# Mutating a minibinder against a Rhodopirellula cyclase

The target was an adenylate/guanylate cyclase catalytic domain protein from Rhodopirellula baltica.

Target sequence: MVGGVTREVTVMFADIRGFTQFSERLQPEEVLEELNGLLEVMVRCTFEEEGTVDKFIGDAILVLFNAPLDQTDHAERASRVAWRIQEALRSHKSGLSIGIGIHTGQAVVGNVGTPQRMEYTAIGNTVNVASRLCDRALAGEIVVSGEVSQQLSNSFVLEANEPMQVKGIAESLATSRLVGFENAANE

Starting minibinder: MKYEKEISELADKAIKELEKAGDKELVEEVKSFKEALPAVKDWFGLVKLLNNKLYVILSLAQQKKSKEGEKLYKEVYKLLRKEFKAYFSR

Structure prediction before any mutation:
Amino acid sequence: MVGGVTREVTVMFADIRGFTQFSERLQPEEVLEELNGLLEVMVRCTFEEEGTVDKFIGDAILVLFNAPLDQTDHAERASRVAWRIQEALRSHKSGLSIGIGIHTGQAVVGNVGTPQRMEYTAIGNTVNVASRLCDRALAGEIVVSGEVSQQLSNSFVLEANEPMQVKGIAESLATSRLVGFENAANE
Amino acid sequence: MKYEKEISELADKAIKELEKAGDKELVEEVKSFKEALPAVKDWFGLVKLLNNKLYVILSLAQQKKSKEGEKLYKEVYKLLRKEFKAYFSR
């Protein structure tokens, strides 16, 4: 039953900036209200593009595209989700902000766990690279790899960063910030 | 869940079709999915239902090339999107 297949996926990490410090300054019910608002936005935007919520890791969310559902436009779907999340948060007036990292590459995807406790996930360096891009994203930023940007239409406006060193990859990784999206600009 | 009855009915239909096709492993996963529905009380539970049950079903259906399993995913996912909207529409 558990079997992995290797396929090209797009991985999105979204991580709250300053959550620990934010939560220490507020009453528990205020923290919960802010967190729920943020998570609602992230989950709703993800589901609208049929992204797969893999897991929550502390105050981060891991989302997969093109797994398990086949999506030929998976890099664009991920980038639209990321843009809409950041757009919604700019109007939210929350004290919380997030950084988002997106990477496209090969990963082993499948069901992991015991027969009674299985979950669908992706394993491989592609997941690690997306996490590292997320770490480098500042509050309100979306950092995408060259593998993502090469698949994006001209509806997306990108600004190149200096190449990034990633553990486990010998060469520097090309990255860009997603700074505009035509559909979001019309709203 | 607002759409629990409708989702359960889709699962029952899928079980019948999967039994006819001889997909015993998928039948057991869909039954397990159906049994988990009443326990979903909030959006965290809904995300866990997706990750631990529905995505597992879709992945297995793709591996087995089961159109019946893929159809169940599509129909249920549409209703689960409505659950999210209903939960956060206040």

All structures and effects on binding described here were computed from a model's assessment of the interface, and none was measured.

## 1. Tyr55 to Trp

Mutating Tyr55 to Trp, in the binder's third helix, left predicted binding about level with the starting design, which remained the reference (the best design so far). Both rings lay against the target's Thr52, Pro68 and Tyr120, so the site accommodated a larger aromatic without rewarding it.

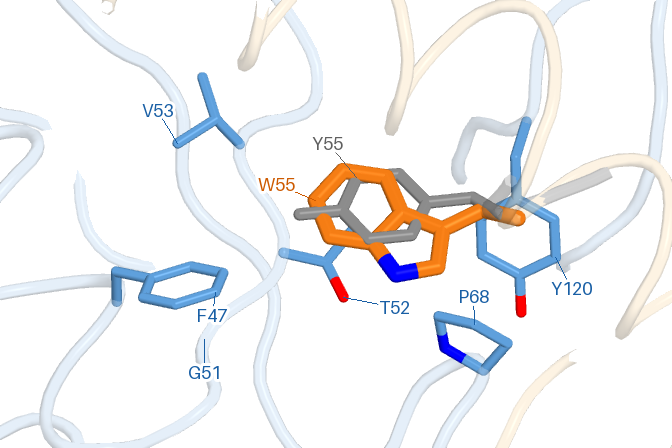
Binder Tyr55 to Trp near target Thr52, Pro68 and Tyr120, with the old side chain gray, the new one orange and target residues blue. Dashes in these pictures mark polar contacts in a single prediction; the text follows the consensus of the predictions, so the two can differ.

## 2. Phe44 to Tyr

With Phe44 changed to Tyr, also in helix 3, the candidate was predicted to bind about as tightly as the reference. Either ring rested on the target's Phe56. A backbone hydrogen bond between binder Asn51 and target Tyr120 disappeared at no evident cost, and Phe44 stayed.

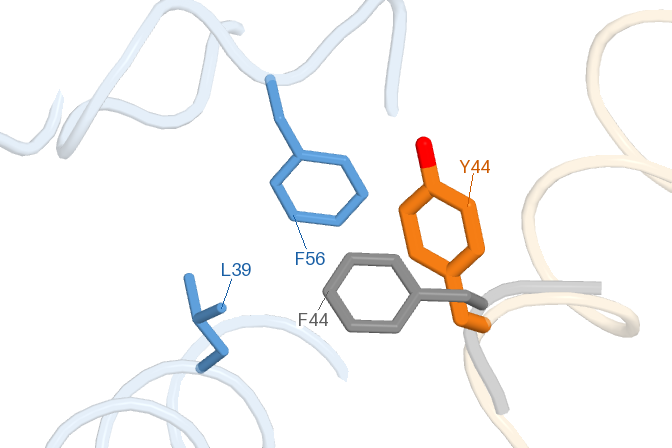
Binder Phe44 to Tyr beside target Leu39 and Phe56.

## 3. Gln62 to Glu and Phe88 to Asn

Together, Gln62 to Glu and Phe88 to Asn were predicted to make binding weaker. Gln62, in helix 3, had hydrogen bonded to the backbone of target Pro68, while Phe88, in the binder's tail, had leaned on target Glu40. Glu normally cannot donate a side-chain hydrogen bond, and Asn offers little nonpolar surface. Either could have mattered, but the candidate could not be placed reliably on the target.

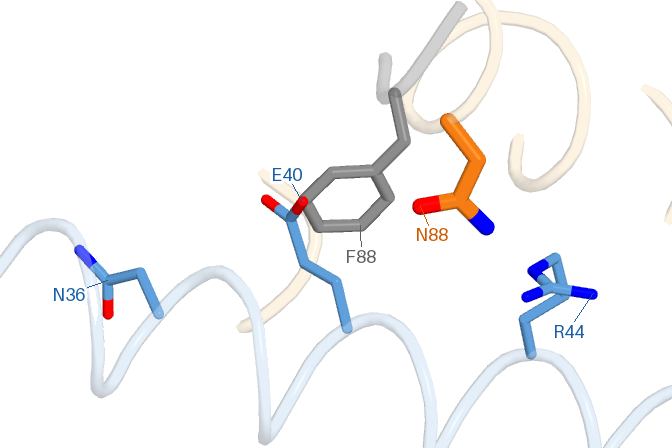
Binder Phe88 to Asn near target Asn36, Glu40 and Arg44.

## 4. Leu58 to Arg

The candidate carrying Leu58 to Arg was predicted to bind more weakly. This helix 3 leucine had nestled against Pro68 and Leu69 in a target loop. The new binding geometry was uncertain, but a long, charged side chain plausibly suited that greasy patch poorly.

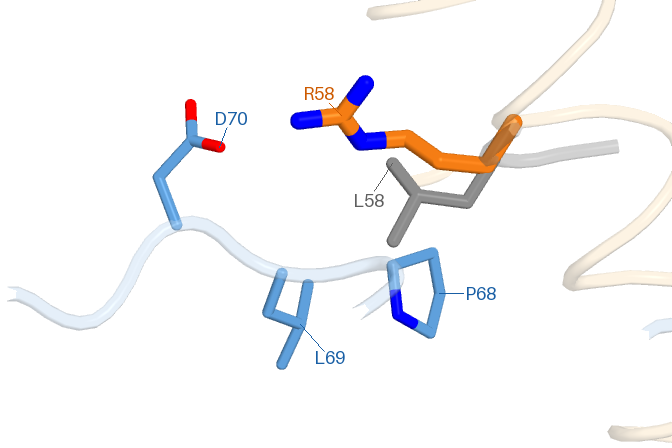
Binder Leu58 to Arg beside target Pro68, Leu69 and Asp70.

## 5. Tyr55 to Arg and Tyr77 to Ile

Pairing Tyr55 to Arg with Tyr77 to Ile gave much weaker predicted binding. Tyr55 had covered the target's Thr52, Pro68 and Tyr120, whereas Tyr77, in helix 4, had only grazed target Phe47 and Glu50. Losing the better-packed ring at 55 is a tempting explanation, though no dependable arrangement emerged and the two effects could not be separated.

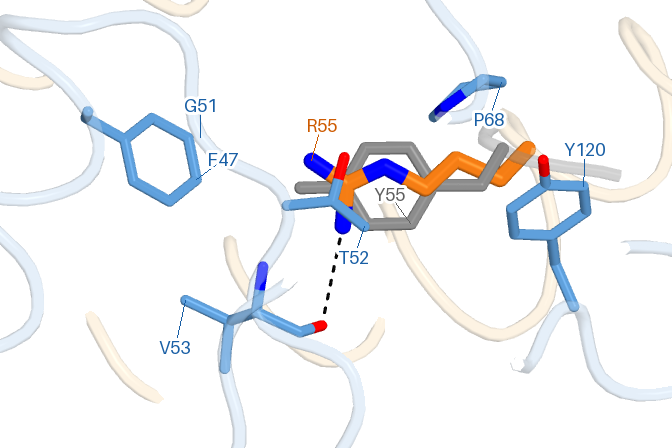
Binder Tyr55 to Arg among target Thr52, Pro68 and Tyr120.

## 6. Asn52 to Gln

Changing Asn52 to Gln made no real difference to predicted binding. In helix 3, Asn52 had brushed the target's Met118 and Glu119, and the longer amide merely brushed Met118. The position appeared peripheral, and the reference kept Asn.

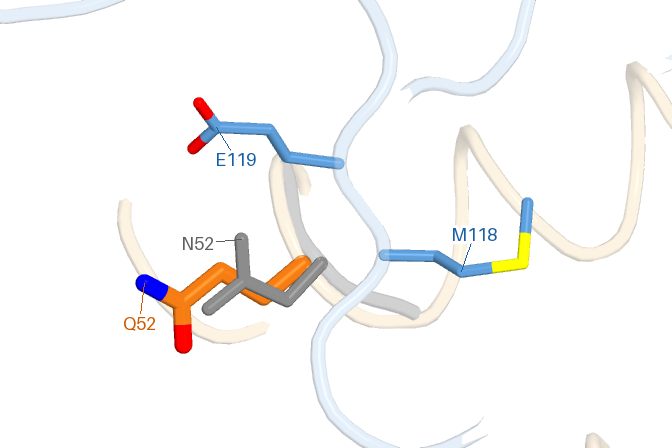
Binder Asn52 to Gln near target Met118 and Glu119.

## 7. Leu50 to Val and Leu58 to Gln

Leu50 to Val, combined with Leu58 to Gln, yielded a candidate predicted to bind far more weakly. These helix 3 leucines had met target Phe47 and the Pro68–Leu69 patch, respectively. Val has less reach and Gln is polar, so both hydrophobic contacts may have suffered, although the modelled complex was too uncertain to show it.

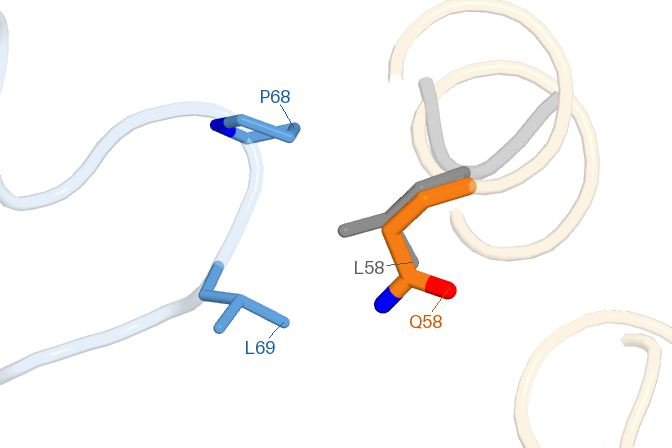
Binder Leu58 to Gln next to target Pro68 and Leu69.

## 8. Val56 to Tyr

When Val56 was mutated to Tyr, the binder was predicted to bind more weakly. The compact valine in helix 3 had fitted against the target's Asn111, Met118 and Glu119. A large ring may have crowded this spot, but there was no trustworthy placement in which to check.

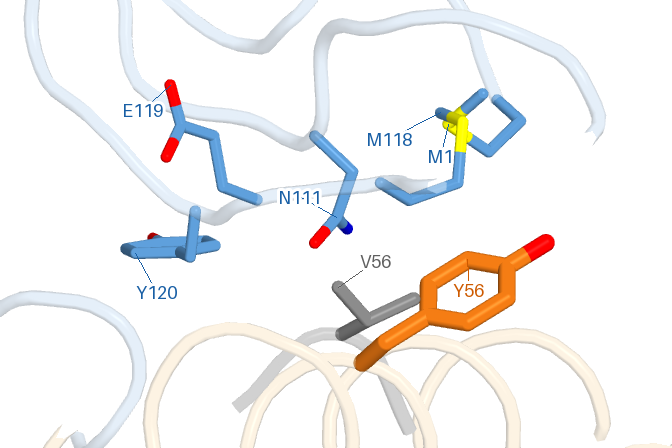
Binder Val56 to Tyr near target Asn111, Met118 and Glu119.

## 9. Gln62 to Val

Predicted binding became much weaker with Gln62 to Val. Valine's side chain cannot supply the hydrogen bond that Gln made to the backbone of target Pro68, and its branched shape is less comfortable in a helix. With the new complex poorly defined, neither explanation could be confirmed.

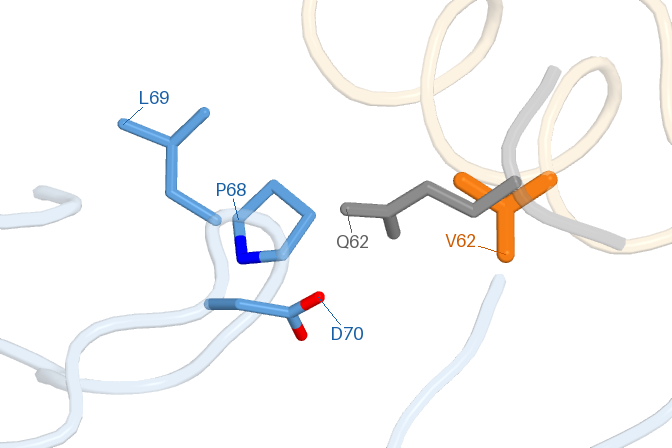
Binder Gln62 to Val near target Pro68, Leu69 and Asp70.

## 10. Glu25 to Asp

The Glu25 to Asp candidate was predicted to bind much like the reference. This helix 2 position made no consistent contact with the target in either form, and the swap preserved its charge. The starting design remained the reference.

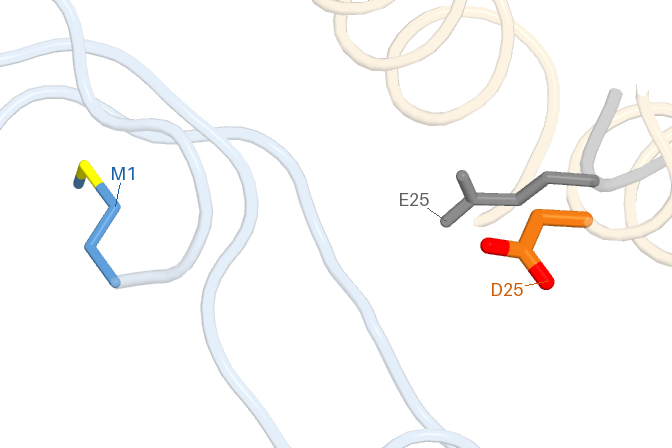
Binder Glu25 to Asp, shown with target Met1.

## 11. Leu58 to Ile

With Leu58 mutated to Ile, the candidate was predicted to bind more tightly, and it became the reference. Ile touched target Pro68 and Leu69 just as Leu had, so the contacts alone did not explain the gain. Unlike Arg or Gln, it kept the site hydrophobic, and its different branching may have fitted the loop better.

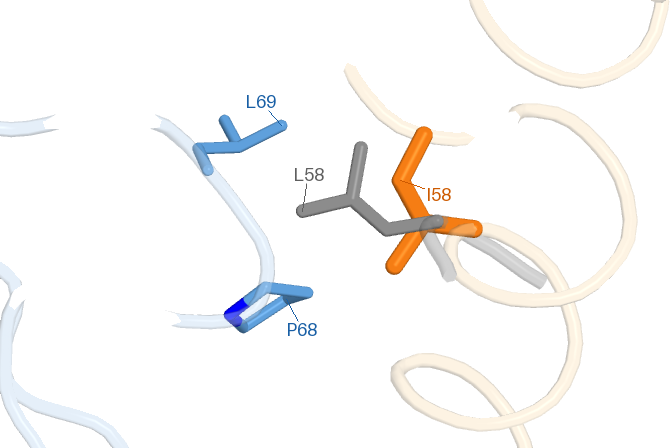
Binder Leu58 to Ile against target Pro68 and Leu69.

## 12. Leu50 to Asn and Phe88 to Tyr

Introducing Leu50 to Asn alongside Phe88 to Tyr led to far weaker predicted binding. In the reference, Leu50 lay against target Phe47, and Phe88 against target Glu40 and Arg44. The candidate's position on the target was unresolved. Putting a polar amide beside Phe47 seemed the harsher change, but the added hydroxyl at 88 could not be excluded as a cause.

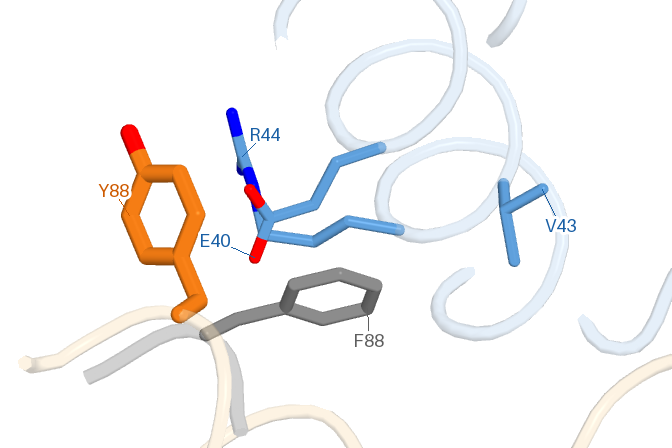
Binder Phe88 to Tyr near target Glu40, Val43 and Arg44.

## 13. Tyr73 to Phe

Tyr73 to Phe, in helix 4, was predicted to tighten binding and was carried forward. The ring stayed on target Leu69, a nonpolar partner that may prefer it without the hydroxyl. Neighbors shifted too: binder Tyr77 reached Leu69 while Ile58 lost touch with it, and binder Arg81 gained a hydrogen bond to the backbone of target Phe47.

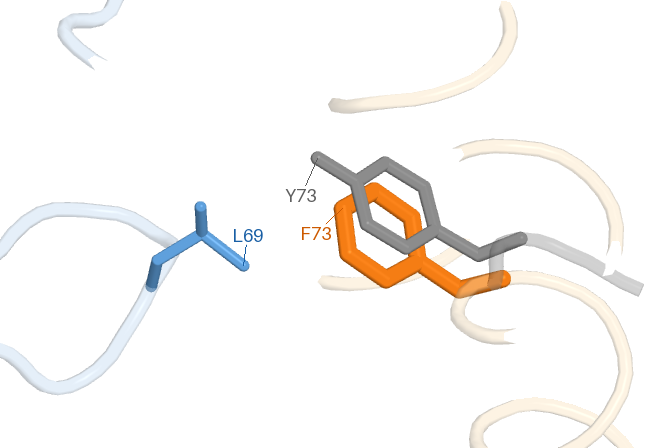
Binder Tyr73 to Phe beside target Leu69.

## 14. Gln63 to Phe and Phe84 to Gln

The candidate combining Gln63 to Phe with Phe84 to Gln was predicted to bind much more tightly, making it the new reference. In helix 3, Phe63 rested on target Gly3 as Gln had, now offering a flat ring to a residue with no side chain. In helix 4, Phe84 had pressed against target Phe47, while Gln84 only skimmed Phe47 and Glu48.

Binder Leu46 and Phe88 gained contact with target Phe47, and binder Tyr77 hydrogen bonded to target Glu50. Binder Gln62 lost its bond to the target's Pro68 backbone, so that bond was evidently dispensable here. Repacking around Phe47 may have helped, but neither mutation was tested alone.

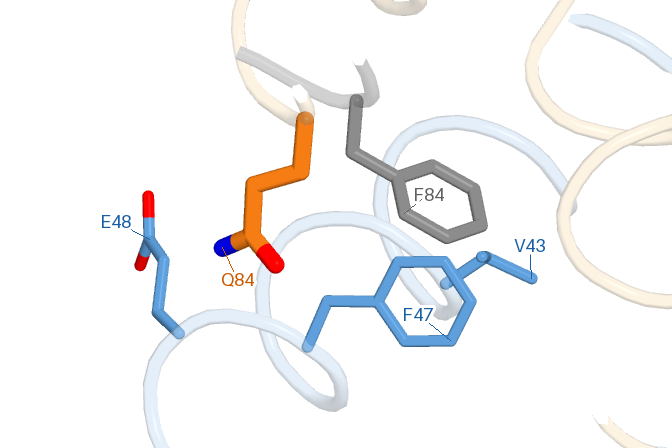
Binder Phe84 to Gln near target Val43, Phe47 and Glu48.

## 15. Tyr55 to Phe

Replacing Tyr55 with Phe left predicted binding essentially unchanged, and the reference kept Tyr. Phe preserved the contacts with target Thr52, Pro68 and Tyr120, suggesting that the hydroxyl contributed little.

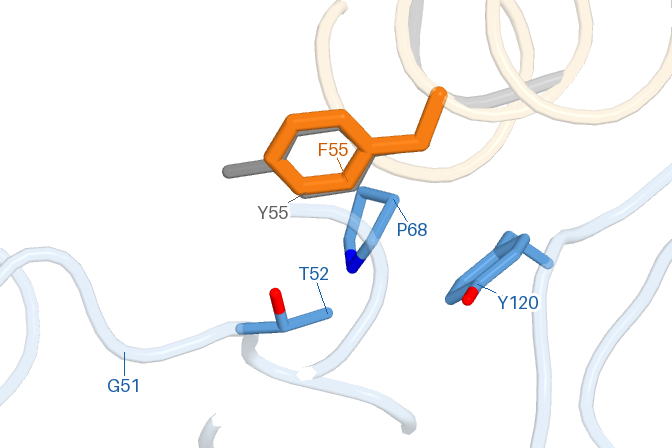
Binder Tyr55 to Phe among target Thr52, Pro68 and Tyr120.

## 16. Tyr55 to Asn

Mutating Tyr55 to Asn gave a candidate predicted to bind more weakly. Asn still reached target Pro68 and Tyr120 but no longer Thr52, and binder Tyr77 lost its bond to target Glu50. Hydrogen bonds gained from binder Asn52 and Gln62 to the target backbone did not compensate, nor did closer contact between binder Gln84 and target Phe47. Since Trp and Phe were tolerated, the site appeared to need a broad aromatic surface.

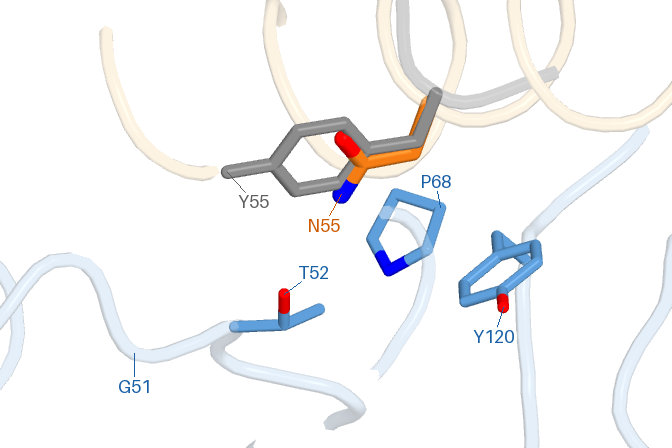
Binder Tyr55 to Asn among target Thr52, Pro68 and Tyr120.

## 17. Trp43 to Val

Weaker binding was predicted for Trp43 to Val. This helix 3 tryptophan had spread across the target's Leu39, Glu40 and Val43 and hydrogen bonded to Glu40, whereas valine merely touched Glu40. Binder Phe44 picked up contacts with target Leu39 and Glu40, but binder Phe88 and Ser89 lost interactions with Glu40, and binder Leu46 left target Phe47. The large indole probably helped organize this whole region.

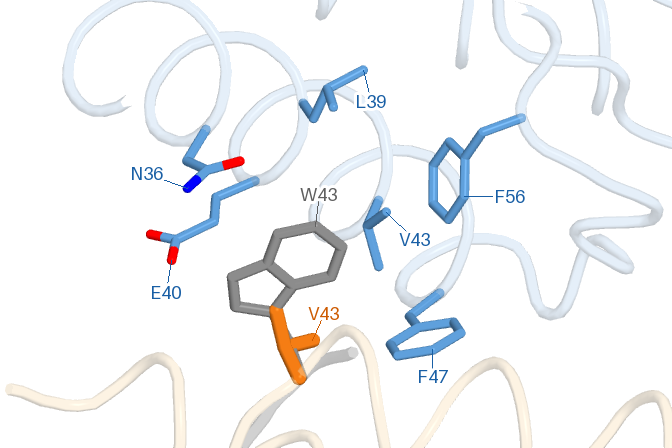
Binder Trp43 to Val near target Leu39, Glu40 and Val43.

## What the target wants from a binder

The best design was candidate 14, carrying Leu58 to Ile, Gln63 to Phe, Tyr73 to Phe and Phe84 to Gln. It had a confidently modelled interface and was predicted to bind much more tightly than the starting design.

Final sequence: MKYEKEISELADKAIKELEKAGDKELVEEVKSFKEALPAVKDWFGLVKLLNNKLYVIISLAQFKKSKEGEKLFKEVYKLLRKEQKAYFSR

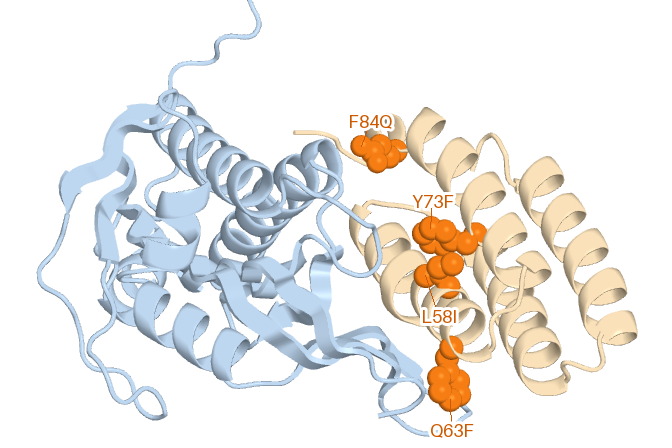
The final complex, with the target pale blue, the binder pale orange and side chains that differ from the start as orange spheres.

The predictions favored a largely hydrophobic face on helix 3: a large ring at binder position 43, an aromatic at 44 against target Phe56, and an aromatic at 55 over target Thr52, Pro68 and Tyr120. Compact Val suited 56, while Ile58 and Phe73 suited the target's Pro68–Leu69 loop. Binder Leu46, Val47, Leu50 and Phe88 gathered around target Phe47. Phe63 and Gln84 were favored as a pair.

Polar contacts completed the modelled interface. Binder Asn51 bonded to the backbone of target Val53, Asp54 and Tyr120. Binder Tyr77 and Arg81 engaged target Glu50, the latter through a salt bridge, and binder Ser89 and Arg90 bonded to target Glu40. These contributions were not tested individually.

The predictions argued against Val at binder position 43, Asn at 55, Tyr at 56, Arg at 58 and Val at 62. Replacing Leu50 or Phe88 also looked risky, though that evidence came only from double mutants.